User: A tyrosine on one of the target's helices sits in the middle of this site. The target is the peptide maturation system acyl carrier-related protein from Dorea, and the binder is an antibody Fv.

Target: MEIEKKLEDIFRYVGIDFGVNEKLRGENLLGIKIGLKARDLLIIYLKIEKMFKIKIPEKAIVNGEFNTYWSILNIIKNEKGIK

Starting design: VH: QVQLQQSDAELVKPGASVKISCKASGYTVTGYLMHWVKQKPEQGLEWIGYITPYDGVAKYNEKFKGKATLTADKSSSTAYMQLNSLTSEDSAVYFCKMQKEMYWGQGTTLTVSS VL: DIVMTQSQKFMSTSLGNRVSVTCKASQNDDDILAWFQQKPGQSPKTLIYSEFFRNSGVPDRFTGSGSGTDFTLTINNVQSEDLAEYFCQQFLSYPWTFGGGTKLEIK

Folding the sequences together gives this model.
């Protein structure tokens, strides 16, 4: 709940409301339906590390795991040792 | 390039209602947020709320609940703000703003005069 | 509501100088804000989003900094076209409040 709410707030800042648009959570953030830019992903990345006090593993970025709401949520949960 | 075109300035009487439009062009995504901001002369900016045009869900600053109603027509990429029960305190410039790319409309001046 | 305070309402400087516009949040552990420029008679224009990142087309002499509750917009090598009012806005908690603004005057 707290993690999801904070992640949703980060996305609202870059202009996507995943709390309302739940069907979009699986869509590629850079794809046509979402339409975020590389700068937006960088903003999201930096905000996540600051707000959750974590370091996103370089391996997750290299493996292409930073590309949907769901995959990003999994990265955050893994780094905080949750489930 | 995204452009936000707002409707023309309005001169209205107290007690009336007005509907301001904001048309987005150059943008084809489904999940964007359209924000509305009030600016009175020589005063600060106030956030009114936003609407998600895709599904018509709005979030309001509590101060503007009952004053402002946000709607959208996704087929025309147009967001609307209706202001009700107008008083002189509603005289301001109103901006729409697309959060995703940080674009601002040109503003719509509302003058409420008897 | 989070209150955004820009304690300097007016600032005056000379061409080529460095100025710092400050914004203090009443609470903001998560640092979600933006900076805007508004020239006389124009709509606001986004300068810095995510406190660090310049918007497209914004000169590199504009930089954002700060954390926690204290945030700064720095304008290096001030130019005549920088005559404007500068606002911060927080996006952490609804309502998304603005600072009161700082008007920059160039001597």

How does the antibody meet that tyrosine?

Expert: Target Y13 lies against VL I32, VL S50, VL F91 and VH Q99. VL also covers the target helix bearing I43, K47 and K50, while VH faces the loops around D17 and I34. Numbering is sequential along each chain, and residues without a VH or VL label are the target's. All structures and effects here come from computation, with no experimental measurement. Each mutant is compared with the parent sequence, meaning the best design so far.

User: What happens with VH Y50H and VL S50W together?

Expert: Predicted binding is weaker, so the parent sequence stays. In it, VH Y50 hydrogen bonds to D17, and the small VL S50 fits against Y13 and I43. The mutant cannot be placed reliably on the target, so its contacts are unknown. Tryptophan may crowd the site, but either change could be responsible.

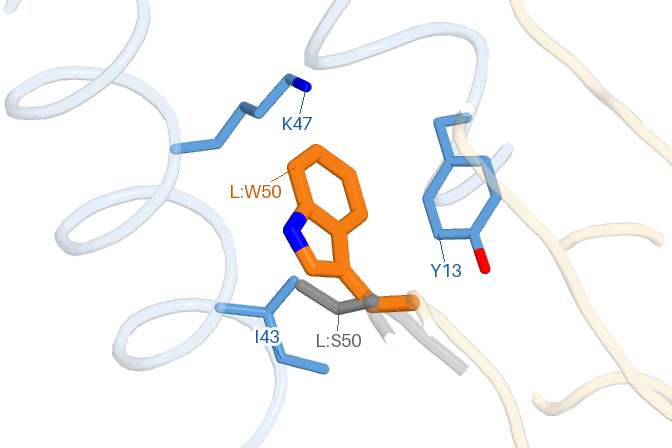
VL S50W near target Y13, I43 and K47, with the old side chain gray, the new one orange and target residues blue. Only one of the repeated predictions is pictured each time, with dashes for its possible hydrogen bonds; the description keeps to bonds found in a majority of the models.

User: What about VL W96Y, in CDR-L3?

Expert: This change is predicted to be beneficial and is carried forward. The tryptophan rests against R12, which the smaller tyrosine only grazes. Elsewhere, VH D55 gains packing and a hydrogen bond with N21. The local contacts don't explain the gain, though a smaller ring may let the antibody settle differently.

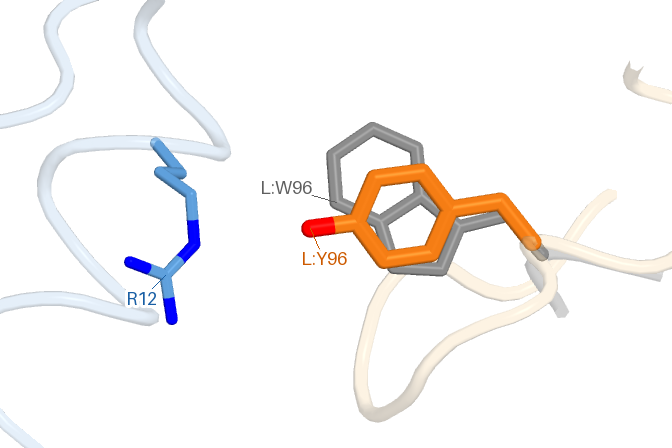
VL W96Y beside target R12.

User: And VL I32M, in CDR-L1?

Expert: The mutant is expected to be a stronger binder and becomes the parent sequence. Isoleucine touches Y13 and M51, whereas methionine keeps Y13 and trades M51 for D9 and K47. Its longer, unbranched side chain probably fits better between the two target helices.

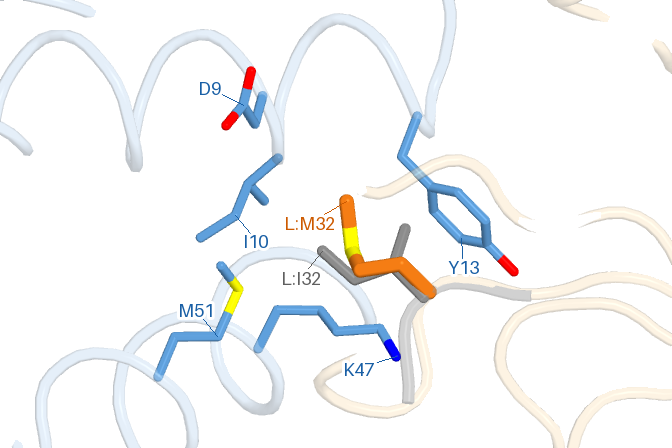
VL I32M among target D9, I10, Y13, K47 and M51.

User: How do VH K100N and VL D30Y fare as a pair?

Expert: Predicted binding is stronger, and both are kept. In CDR-H3, the lysine touches G15 and hydrogen bonds to the I34 backbone, while the shorter asparagine bonds to the Y13 backbone instead. In CDR-L1, tyrosine retains the aspartate's contact with M51, lies against K50 and makes a hydrogen bond from its own backbone to K47. A ring can suit the nonpolar stretches of lysine and methionine, but neither change can be credited alone.

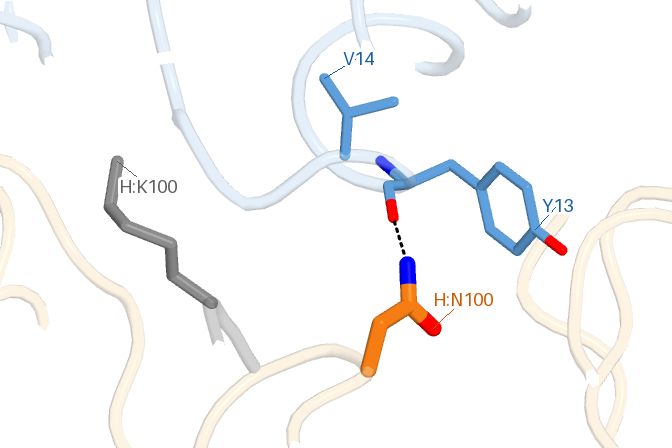
VH K100N near target Y13 and V14, with the old binder laid onto the new pose.

User: Suppose the changes are VH V29F, VH Y50H and VL D31V.

Expert: That mutant is expected to be a much weaker binder and is dropped. Phenylalanine at VH 29 loses the valine's contacts with I34 and G35. Histidine at VH 50 hardly reaches R12 and D17, both of which the tyrosine engages. Valine at VL 31 gives up a salt bridge to K50 and a backbone hydrogen bond to K47. VH Y32 picks up new contacts, but these apparently cannot offset losses in three places.

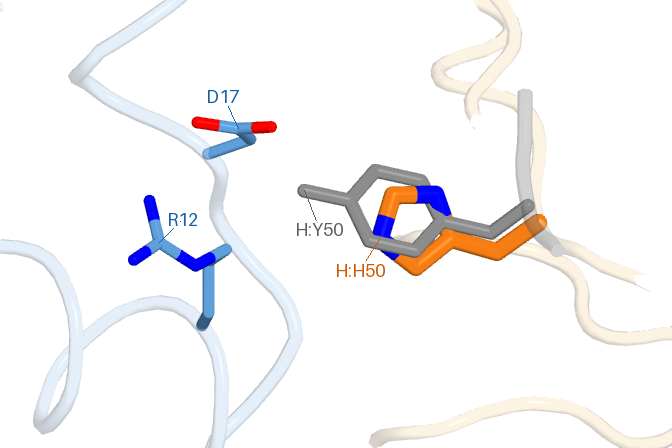
VH Y50H with target R12 and D17.

User: What do VH Y50N, VL S50R and VL F91W do?

Expert: Together they are predicted to be strongly deleterious, and none is kept. Asparagine at VH 50 loses R12 and D17. Arginine at VL 50 gains V14 and a salt bridge to D40 but lacks the serine's hydrogen bond to K47. Tryptophan at VL 91 meets Y13 as phenylalanine does, although VH Q99 stops packing there. Losing the VH tyrosine is a plausible cause, but so is added bulk around Y13.

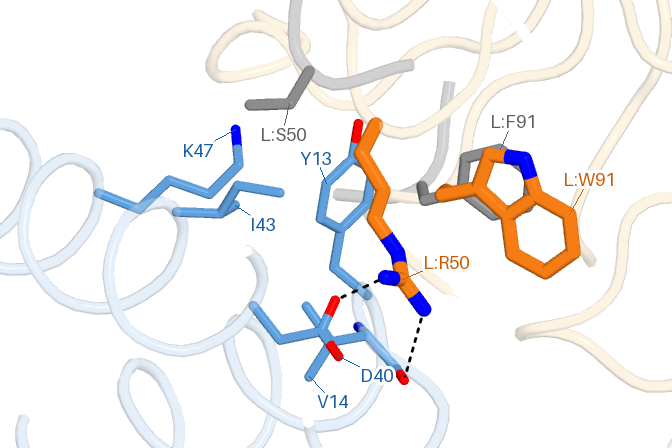
VL S50R and VL F91W with target Y13, V14, D40, I43 and K47.

User: How about VH Y27W, in CDR-H1?

Expert: It is predicted to be neutral, so the tyrosine stays. The old ring brushes G35 and K37, and the new one brushes only G35. This position seems too peripheral for a larger ring to matter.

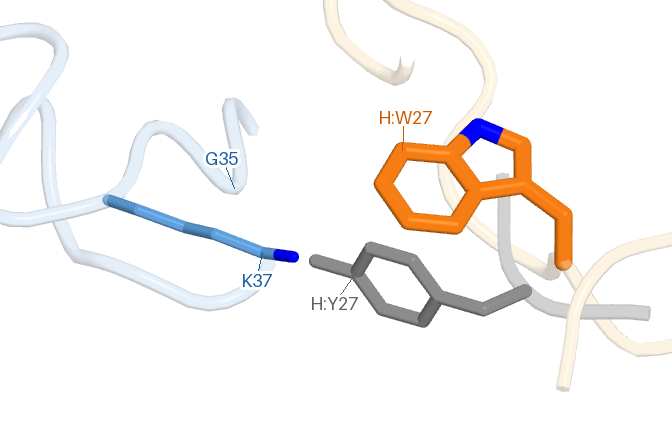
VH Y27W near target G35 and K37.

User: And VH Y50R, in CDR-H2?

Expert: Predicted binding is much weaker, and the parent sequence stands. Arginine forms a salt bridge with D17, replacing the tyrosine's hydrogen bond, but loses the packing against R12. VL Y94 also loses its hydrogen bond to R12. Tyrosine probably suits this spot because it serves both target residues without bringing a positive charge near R12. Histidine and asparagine may simply be too short.

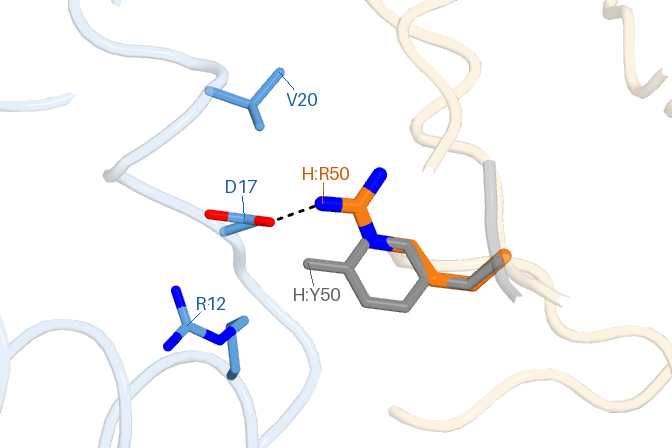
VH Y50R with target R12, D17 and V20.

User: What does VH T52S do in the same loop?

Expert: Predicted binding is about the same, and the change is not adopted. Threonine skims D17, V20 and N21, while serine hydrogen bonds to N21. That bond may do little more than replace one with water.

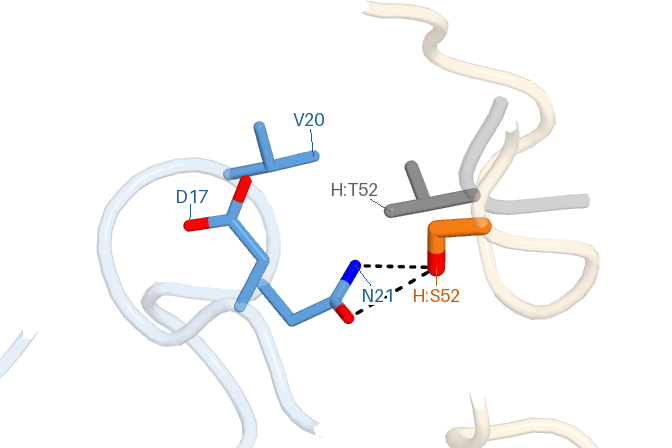
VH T52S beside target D17, V20 and N21.

User: What about VL D31T?

Expert: This change is predicted to be strongly deleterious and is discarded. Aspartate pairs with K50 and bonds to K47 through its backbone, whereas threonine only grazes K47. VL Y30, VL M32 and VL S50 lose their K47 contacts too, although VL E51 gains a salt bridge there. The negative charge likely helps hold CDR-L1 against these lysines.

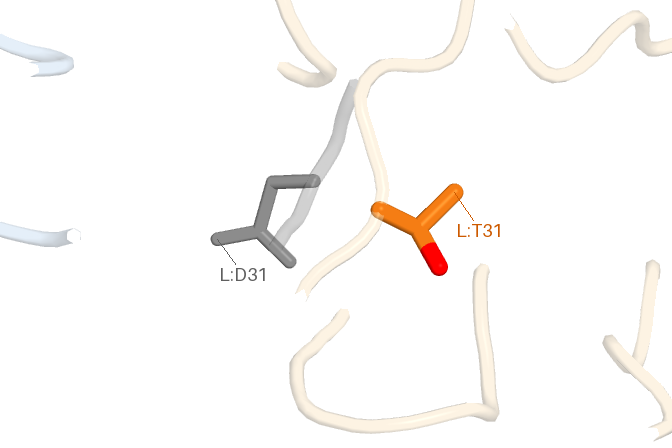
VL D31T, with the old binder laid onto the new pose and no target residue close enough to be drawn.

User: How does a mutant with VH V29S, VH G31A and VL E51Q compare?

Expert: It is expected to be a stronger binder, and all three changes join the parent sequence. Serine at VH 29 replaces packing on I34 and G35 with hydrogen bonds to the backbone of K33 and I34, a natural role for a small hydroxyl beside a loop. Alanine at VH 31 makes only glancing contacts, like the glycine. Glutamine at VL 51 just reaches K50, while the glutamate has no steady partner. Elsewhere, VH L33 gains a backbone hydrogen bond with G15. The three contributions cannot be separated.

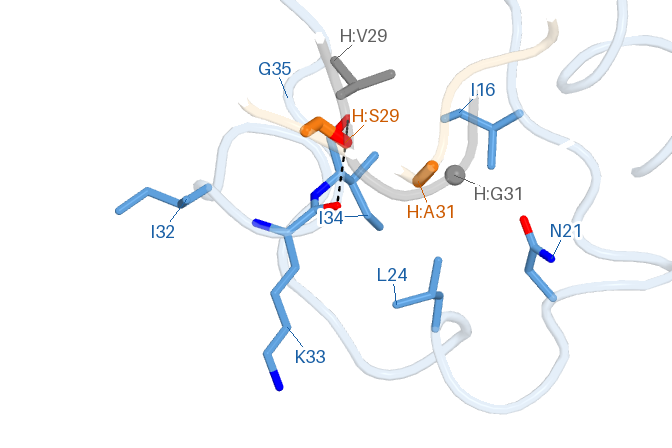
VH G31A and VH V29S with target I16, N21, L24 and I32 through G35.

User: And VH E101D, in CDR-H3?

Expert: The change is predicted to be neutral, so glutamate remains. Both acids form a salt bridge with K37, which suggests that the flexible lysine accommodates either length.

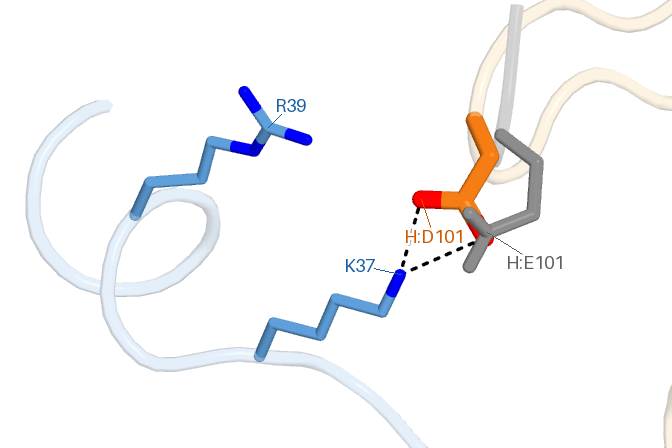
VH E101D near target K37 and R39.

User: What is the effect of VL F52V, in CDR-L2?

Expert: Predicted binding is essentially unchanged, and phenylalanine is retained. Its ring lies against L46, while valine has no lasting contact with the target. That bit of packing appears dispensable.

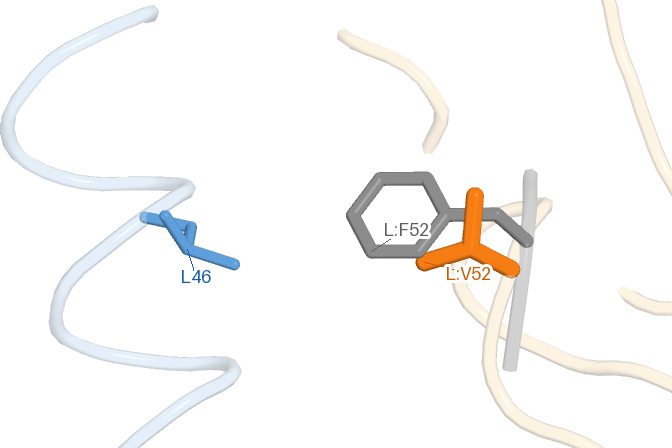
VL F52V beside target L46.

User: What if VH E101Y is combined with VL D31S?

Expert: The mutant is expected to be a weaker binder and is set aside. Tyrosine at VH 101 exchanges the K37 salt bridge for packing against Y13 and V14, and VH Q99 loses its hydrogen bond to the Y13 backbone. Serine at VL 31 keeps the backbone bond to K47 but loses K50. This fits a need for charge at VL 31, though either change could contribute.

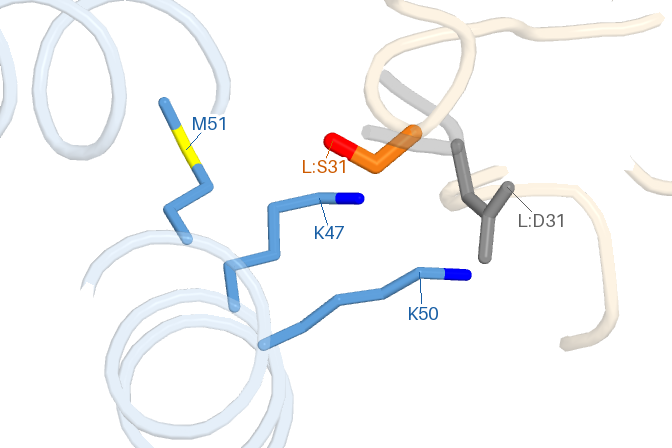
VL D31S with target K47, K50 and M51.

User: How about VH K59T, in CDR-H2?

Expert: It is predicted to be neutral and is not carried forward. Lysine lightly touches D17 and V20, and threonine only D17, so there is probably little to lose.

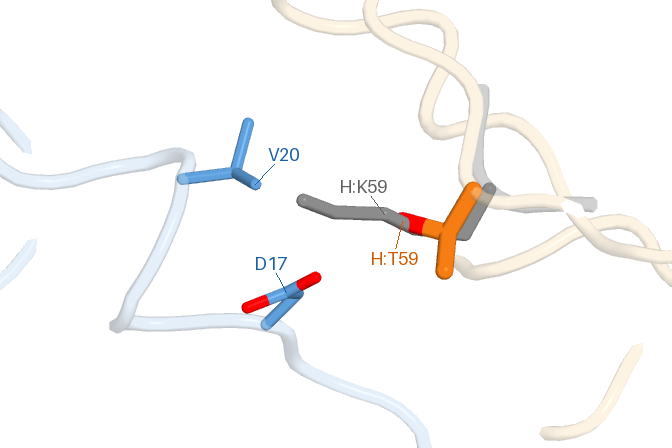
VH K59T near target D17 and V20.

User: Which design is best overall?

Expert: It carries VH V29S, G31A and K100N with VL D30Y, I32M, E51Q and W96Y. Its predicted binding is much stronger than the starting design's, and its interface is modelled with confidence.

Final design: VH: QVQLQQSDAELVKPGASVKISCKASGYTSTAYLMHWVKQKPEQGLEWIGYITPYDGVAKYNEKFKGKATLTADKSSSTAYMQLNSLTSEDSAVYFCKMQNEMYWGQGTTLTVSS VL: DIVMTQSQKFMSTSLGNRVSVTCKASQNDYDMLAWFQQKPGQSPKTLIYSQFFRNSGVPDRFTGSGSGTDFTLTINNVQSEDLAEYFCQQFLSYPYTFGGGTKLEIK

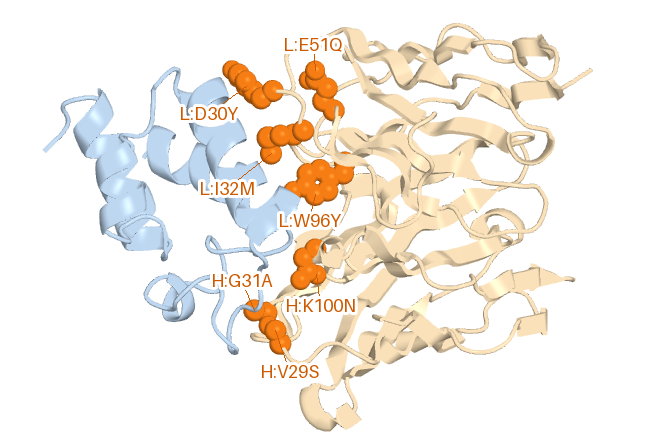
The whole final complex, with the target pale blue, the binder pale orange and side chains that differ from the start as orange spheres.

User: So what does this target want from a binder?

Expert: The predictions favor enclosing Y13 with a flexible methionine at VL 32, alongside VL F91 and the small VL S50, while VL Y49 and VL F53 cover the nonpolar patch around I43. The clearest preferences are for tyrosine at VH 50, spanning R12 and D17, and aspartate at VL 31, facing K47 and K50. Tyrosine is also favored over tryptophan at VL 96, and either acid serves at VH 101 opposite K37.

Small polar side chains that bond to target backbone at VH 29 and VH 100, and a ring at VL 30, appear in favored mutants, but only alongside other changes. The changes at VH 27, VH 52, VH 59 and VL 52 make little predicted difference.

The predictions argue against replacing VH Y50, even to gain a salt bridge, and against removing the charge at VL 31. Bulky residues at VL 50 also look risky, though that evidence comes only from combined changes.